Client: My target is a galectin from Panagrolaimus davidi, possibly a single domain of it: MTHELNVDSTYIRLVRPNDRFSITLTANYQKNIAFRIRADNQMVFVGCKGGMFRKPGENVTVNFFVQSEFDTFKISVDYTEVETAANENPFFGELQPRQELVKIIKIEVHSVDNDN

My starting design is this nanobody: EVQLVESGGGLVQPGGSLRLSCAASDYISSFDLMGWYRQAPGKGREFVAAILRDGDTRYADSVKGRFTISRDNSKNTVYLQMNSLRAEDTAVYYCAAVDLGGDMARYWGQGTQVTVSS

Computed backbone of the complex, before any changes:
């Protein structure tokens, strides 16, 4: 039985002029997990591009800064199992993860104005 | 406290070049992002360029191909090379540093004036 990586939200409202937000990733997996963070917009900056979880219950908070006014963008959390002896995150190494073993969590972010 | 000091501004003719510098009081490698913003009279502060911790760069569309951001970690300084300057580039240019750690803090310099006029 496999456990998965959990995010605290897959839908985020970012109310202008707020330009910063966070997500929290929690490992629910008995085996080690490597992950990377991607955004579909070059003007979204991420404080942590990826990492590794080595035991269940570990979590990390990933902070974001949005440099431009966009209505909607997406964040992807890509993750895969890694062997216990792995010292390097394969998403950032020479040996890339096998694509069929990579799981993806999509997070929609909507930049909205205050309600009138 | 983090201090950012800009220099290199001045008066230049259209088509000319300037290089701005931003010296930081803390190691620039400790920030997730450093960059440049500008504010023209009567306008809001707008993004110009950024360099990320890993060396990746980002530019506003209005300056792509004309401006280049770079850094020298040994001099603790970020640079903005501005080529093919236009009158609409006239503004006060501000250095910024962003720490996406717990506080998600953003720091500003005092600004340096760039004036493009014949």
């Amino acid at each position: 039985m496999t456990h998965e990586l959990n995010v605290d939200s897959t839908y985020i409202r970012l109310v202008r002029p707020n330009d910063r937000f966070s997500i929290t990733l929690t490992a629910n997996y008995q085996k080690n997990i490597a992950f990377r963070i991607r955004a579909d917009n070059q003007m979204v900056f991420v404080g942590c591009k990826g990492g590794m979880f080595r035991k269940p219950g570990e979590n990390v908070t990933v902070n974001f800064f949005v440099q431009s006014e966009f209505d909607t963008f997406k964040i992807s959390v890509d993750y895969t199992e890694v062997e216990t002896a792995a010292n390097e995150n394969p998403f950032f190494g020479e040996l890339q993860p096998r694509q069929e073993l990579v799981k993806i969590i999509k997070i929609e972010v909507h930049s909205v104005d205050n309600d009138n | 406290e983090v201090q950012l000091v800009e220099s290199g501004g001045g008066l230049v003719q259209p088509g000319g070049s300037l290089r701005l510098s931003c010296a930081a009081s803390d190691y620039i490698s400790s920030f997730d992002l450093m960059g440049w913003y500008r504010q023209a009279p009567g306008k809001g502060r707008e993004f110009v360029a950024a360099i990320l911790r890993d060396g990746d760069t980002r530019y506003a569309d209005s300056v792509k191909g004309r401006f280049t951001i770079s850094r020298d970690n040994s001099k603790n300084t970020v640079y903005l090379q501005m080529n093919s300057l236009r009158a609409e580039d006239t503004a006060v240019y501000y250095c910024a540093a962003v720490d996406l750690g717990g506080d998600m803090a953003r720091y500003w310099g005092q600004g340096t004036q760039v004036t493009v006029s014949s």

How does it sit?

Consultant: All structures and outcomes here are model predictions, and real binding may differ. Numbering runs sequentially along each chain, with no antibody scheme.

The nanobody covers strands carrying the target's F45 and F65. Binder L33, L52 and R58 lie against F45, while V98, L100 and R106 meet F65. Framework Y37 and F47 contact target Q67, and the CDR3 backbone hydrogen-bonds to target N63 and R20.

Client: What happens with D54N and R58L in the binder's CDR2?

Consultant: D54 forms a salt bridge with target K49. R58 hydrogen-bonds to the backbone of target Q42 and rests against Q42 and F45. The pair is predicted to weaken binding greatly, leaving no reliable pose. Asparagine lacks the charge for a salt bridge and leucine cannot donate the hydrogen bond, so either loss could matter.

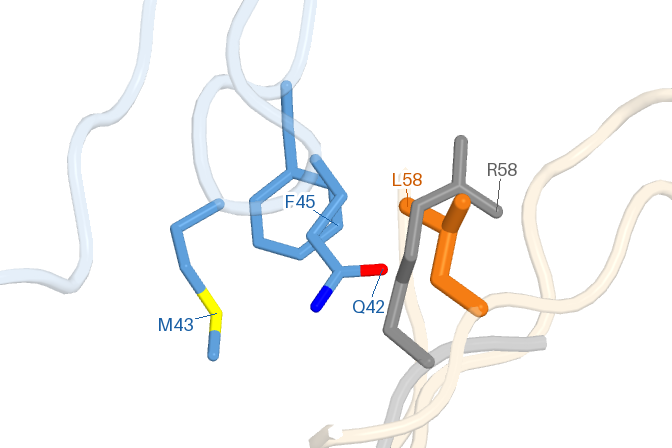
R58L beside target Q42, M43 and F45, with the old side chain gray, the new one orange and target residues blue. In every panel, a dashed line is a polar contact in that particular model; only those that persist from model to model count as bonds in the text.

Client: And V98F, G102P, A105R and R106E in CDR3?

Consultant: V98 touches target F65, G102 grazes N63, and A105 has no steady contact. R106 meets F65 and pairs with target D19, but lies near the like-charged R20. Predicted affinity is higher, making this the current lead.

E106 now forms a salt bridge with R20, while the other three keep much the same contacts. Binder D56 loses its bridge to K49, and M104 its backbone bond to R20. Turning repulsion into attraction is a plausible reason for the gain, though the mutations are not separated.

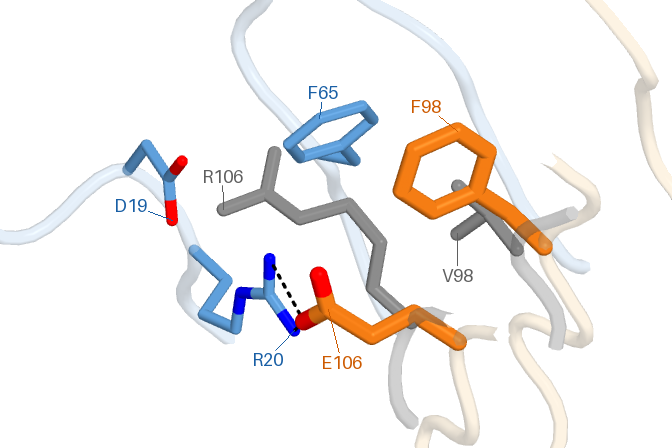
R106E and V98F with target D19, R20 and F65.

Client: What about R58K alone?

Consultant: In the current lead, R58 bonds to the target's Q42 backbone and lies against Q42, M43 and F45. Lysine is predicted to weaken binding. It still touches Q42 and F45, but loses the hydrogen bond and the M43 contact. Positive charge seems insufficient here; arginine's reach and flat, hydrogen-bonding tip probably matter.

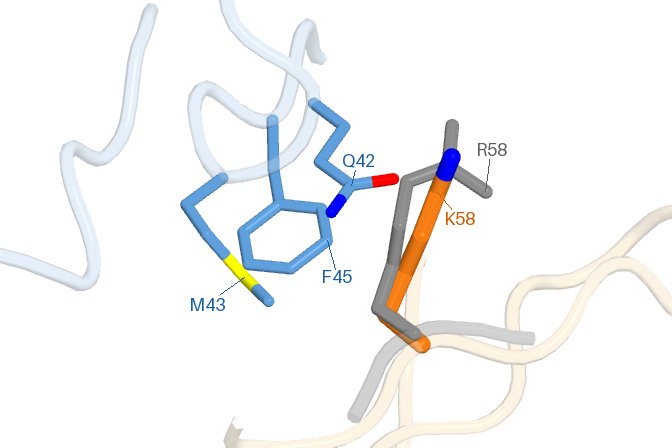
R58K with target Q42, M43 and F45.

Client: How does S30R in CDR1 fare?

Consultant: S30 makes no lasting contact with the target. Predicted affinity is essentially unchanged, and the current lead stays. The arginine finds no steady partner either, which probably explains the indifference.

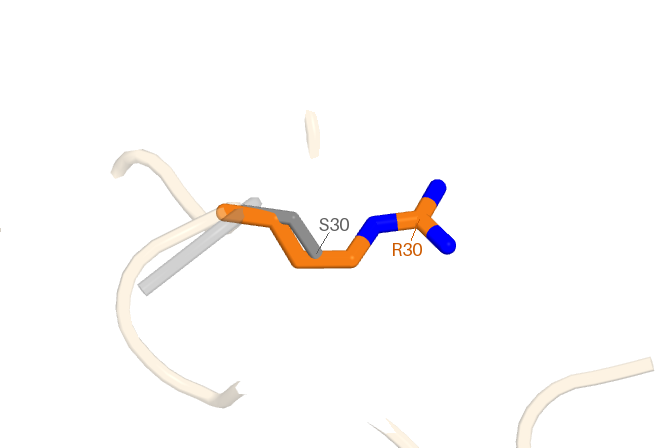
S30R, with no target residue close enough to draw.

Client: Suppose we combine F98V and E106D.

Consultant: F98 rests on target F65, and E106 pairs with R20. This variant has lower predicted affinity and is dropped. V98 still meets F65 and D106 still bridges to R20, so the contacts alone don't explain it. The smaller side chains may fit their partners less well.

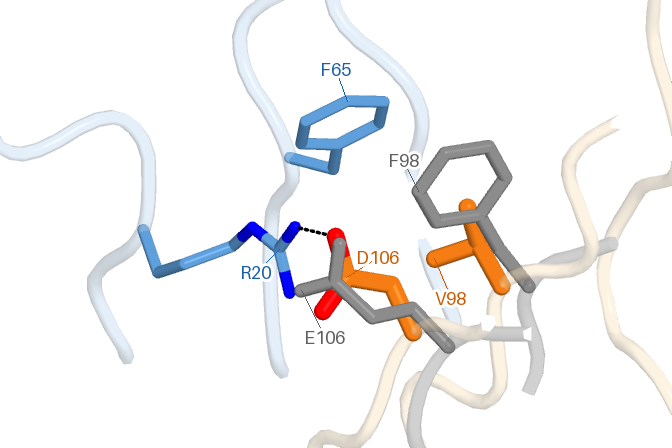
F98V and E106D with target R20 and F65.

Client: What do Y59F, F98Y, L100I and P102M do together?

Consultant: Y59 brushes target M43, P102 brushes N63, and F98 lies on F65. L100 nestles against F45, V46, G47 and F65, with its backbone bonded to N63. Predicted affinity is far lower, and no dependable pose emerges. Three mutations alter CDR3 at once, which may reshape the loop, but none can be singled out.

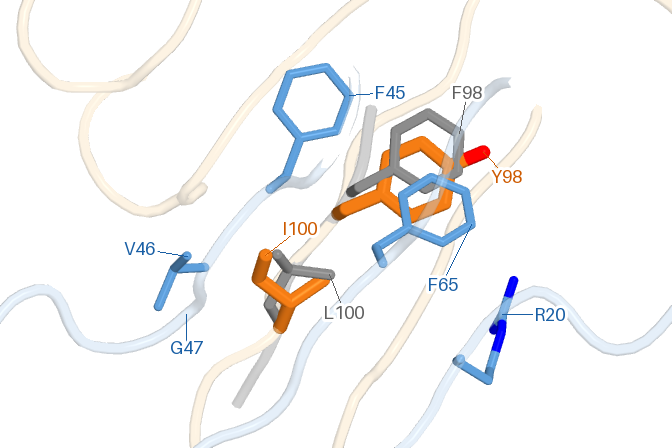
L100I and F98Y with target R20, F45, V46, G47 and F65.

Client: And L52S with R58H?

Consultant: Both original residues touch target F45, and R58 also holds Q42 and M43. The combination is predicted to weaken binding, and its placement is uncertain. Serine offers little nonpolar surface to F45, and histidine may be too short to reach the Q42 backbone.

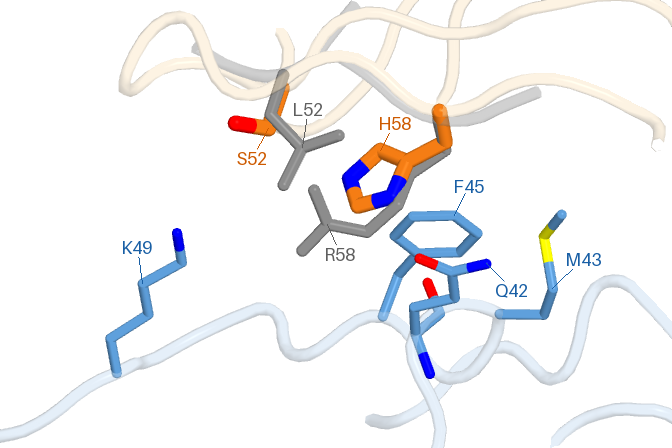
R58H and L52S with target Q42, M43, F45 and K49.

Client: How about R58Y with E106D?

Consultant: R58 supplies the bond to target Q42, and E106 the bridge to R20. Here predicted affinity is much lower, with no trustworthy pose. The earlier variant containing D106 kept its bridge, so I suspect the rigid tyrosine ring substitutes poorly for arginine, though aspartate may contribute.

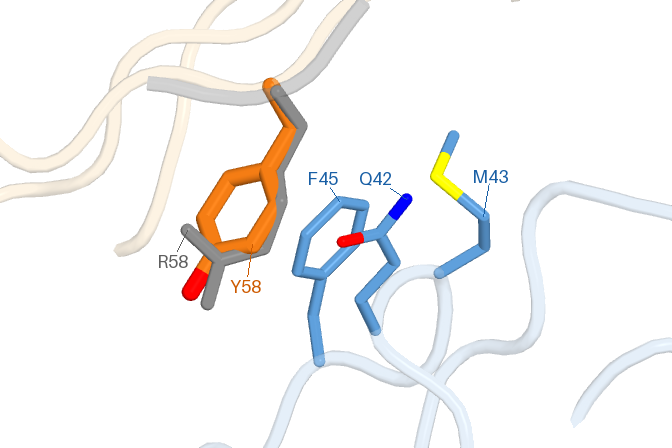
R58Y with target Q42, M43 and F45.

Client: What comes of S29D and L33F in CDR1?

Consultant: S29 has no steady partner, and L33 touches target F45. Together the mutations are predicted to strengthen binding, so this becomes the current lead.

F33 reaches both F45 and F65, while D29 stays uninvolved. Binder A50 gains contact with F45 as L52 eases away, and R58 loses its M43 contact. An aromatic ring spanning both target phenylalanines is the likeliest explanation, although L33F is not tested alone.

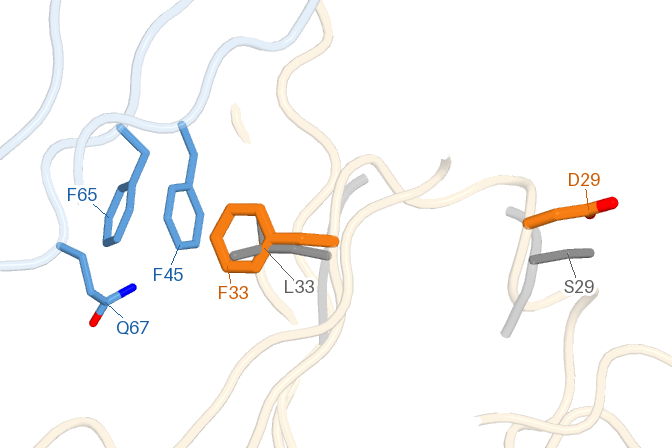
L33F and S29D with target F45, F65 and Q67.

Client: What if D32F is paired with R58M?

Consultant: D32 lies against target G47, and R58 still bonds to Q42 and touches F45. The pair is predicted to weaken binding sharply, and the model cannot place it with confidence. Methionine is long but lacks arginine's hydrogen-bond donors, and phenylalanine may crowd the backbone at G47.

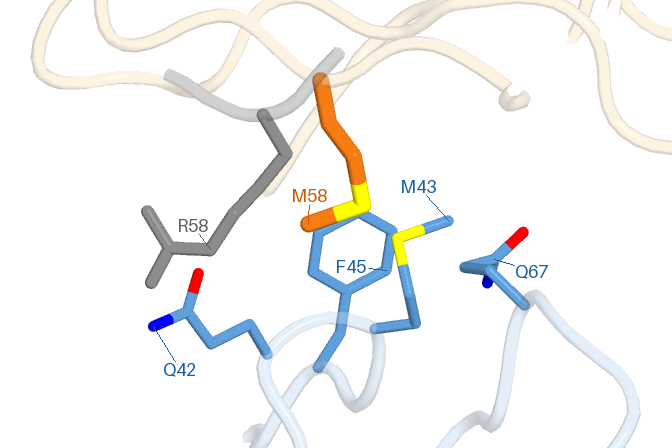
R58M with target Q42, M43, F45 and Q67.

Client: Consider F33V, A50L, L52Y and L100S.

Consultant: All four positions face target F45, though L52 only skims it. F33 and L100 also meet F65, and L100 covers V46 and G47. Predicted affinity is far lower, with no settled pose. Shrinking residues 33 and 100 probably strips away nonpolar packing, while enlarging 50 and 52 may cause crowding.

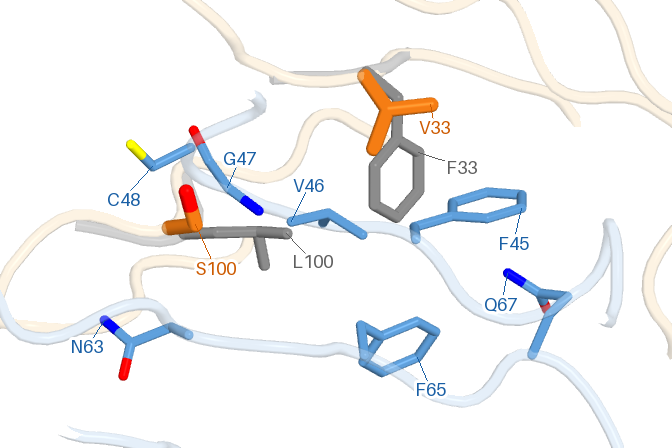
L100S and F33V, laid onto the earlier design's pose, with target F45, V46, G47, C48, N63, F65 and Q67.

Client: What does D103P do by itself?

Consultant: D103 has no consistent target contact. Proline is predicted to strengthen binding, and this variant takes over as the current lead.

P103 only grazes target N63. Binder L52 returns to F45, while G101 loses its backbone bond to N63. These shifts don't clearly explain the gain. A second proline beside P102 may stiffen CDR3 in a suitable shape, or removing the charge may help.

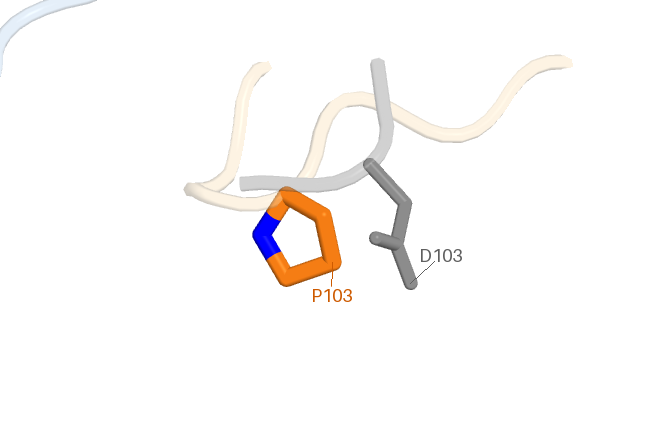
D103P, with no target residue near enough to draw.

Client: And L52I, R58F, L100I and G101P?

Consultant: L52, R58 and L100 all touch target F45, R58 bonds to Q42, and G101 lightly meets N63. The set is predicted to weaken binding severely, and no credible pose remains. Phenylalanine cannot make arginine's hydrogen bond, and proline at 101 removes a backbone donor and restricts the loop. Either could be responsible, as could the isoleucines.

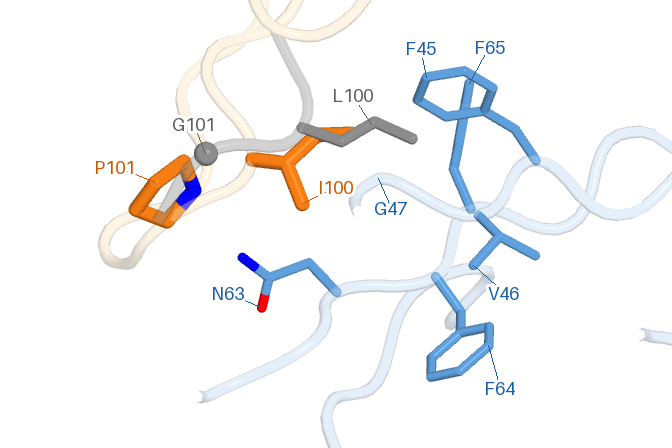
L100I and G101P with target F45, V46, G47, N63, F64 and F65.

Client: What about D32N with F98V?

Consultant: D32 now just skirts target G47, and F98 sits on F65. Predicted affinity is higher, giving a new current lead.

N32 hydrogen-bonds to the G47 backbone, and V98 keeps the F65 contact. Asparagine's amide can donate a hydrogen bond where charged aspartate cannot, which may explain the gain. F98V appears earlier in a variant with lower predicted affinity, so its effect may depend on the accompanying residues.

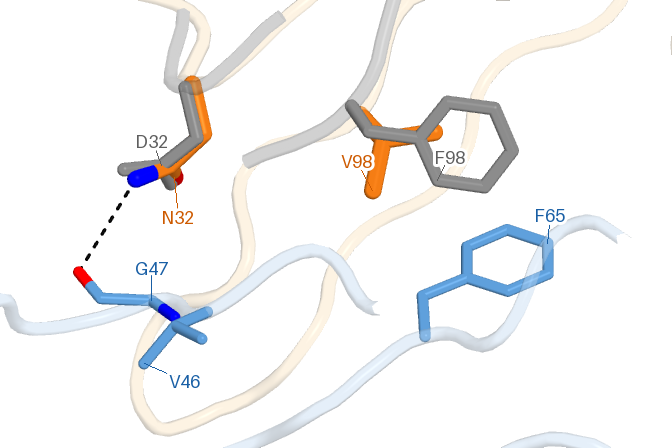
F98V and D32N with target V46, G47 and F65.

Client: How do R58K, P102H, P103L and M104L fare?

Consultant: R58 holds target Q42, M43 and F45. P102 now rests on T61, P103 brushes N63, and M104 lies against R20 and N63. This variant has much lower predicted affinity and no reliable placement. R58K is already unfavorable alone, and losing both prolines may also loosen CDR3.

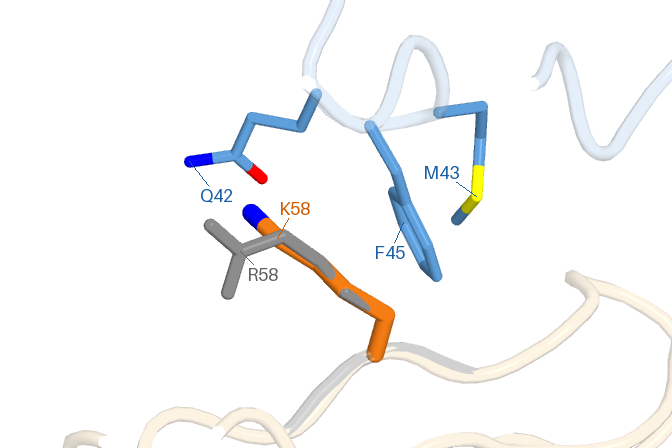
R58K, laid onto the earlier design's pose, with target Q42, M43 and F45.

Client: And L100I on its own?

Consultant: L100 covers target F45, V46 and G47, and its backbone bonds to N63. Predicted affinity is about the same, so the current lead keeps its leucine.

I100 retains those contacts and also touches N63, F64 and F65. Binder P102 picks up N63, while M104 trades N63 for F65. Touching more residues need not mean a better fit. This tolerance also suggests that other mutations drive the losses in the earlier variants containing L100I.

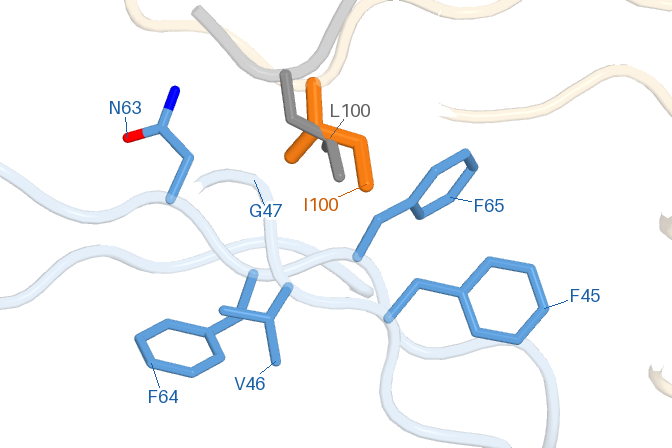
L100I with target F45, V46, G47, N63, F64 and F65.

Client: What happens with F33V, Y59F, P102S and E106Q?

Consultant: F33 spans target F45 and F65, Y59 skims M43, P102 touches T61, and E106 pairs with R20. Together these are predicted to weaken binding greatly, without a convincing pose. Losing the ring, the proline's rigidity and the negative charge could each contribute.

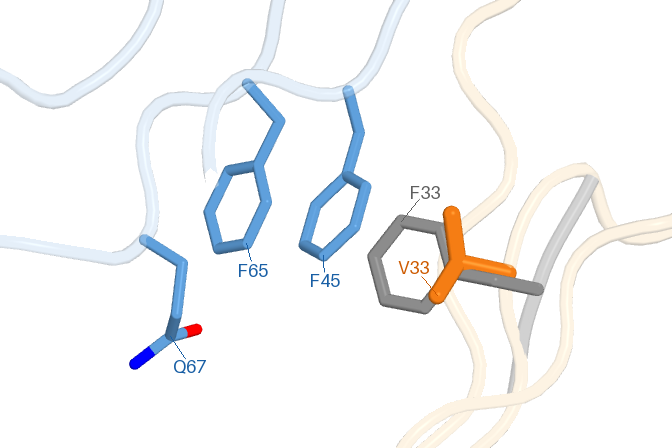
F33V with target F45, F65 and Q67.

Client: Which design comes out best overall?

Consultant: The lead reached with D32N and F98V, which has a confidently modelled interface and far higher predicted affinity than the start. It carries S29D, D32N, L33F, G102P, D103P, A105R and R106E, with position 98 back to valine.

Its sequence is: EVQLVESGGGLVQPGGSLRLSCAASDYIDSFNFMGWYRQAPGKGREFVAAILRDGDTRYADSVKGRFTISRDNSKNTVYLQMNSLRAEDTAVYYCAAVDLGPPMREYWGQGTQVTVSS

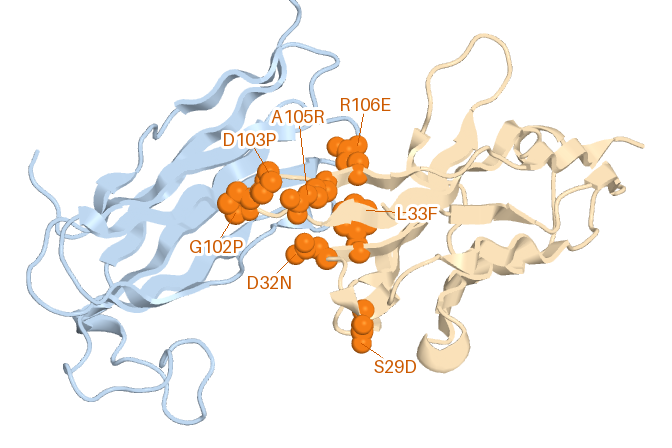
The whole final complex, with the target pale blue, the binder pale orange and side chains that differ from the start as orange spheres.

Client: So what does this target want from a binder?

Consultant: The predictions favor nonpolar cover over target F45 and F65: an aromatic ring at binder 33, leucine or isoleucine at 100, and valine or phenylalanine at 98. The best design also keeps a small A50 against F45, and framework Y37 and F47 against Q67.

Around that core, they favor well-matched polar partners: binder R58 for the target's Q42 backbone, N32 for the G47 backbone, D54 for K49 and E106 for R20. In CDR3, they favor prolines at 102 and 103, with the backbone at 100 bonded to target N63. Apart from R58 and P103, these preferences rest largely on combined mutations or unchanged contacts.

Above all, avoid replacing R58, since every variant that does so has lower predicted affinity, even with lysine alone. Be wary, too, of shrinking F33 or L100, or of removing the negative charge opposite target R20.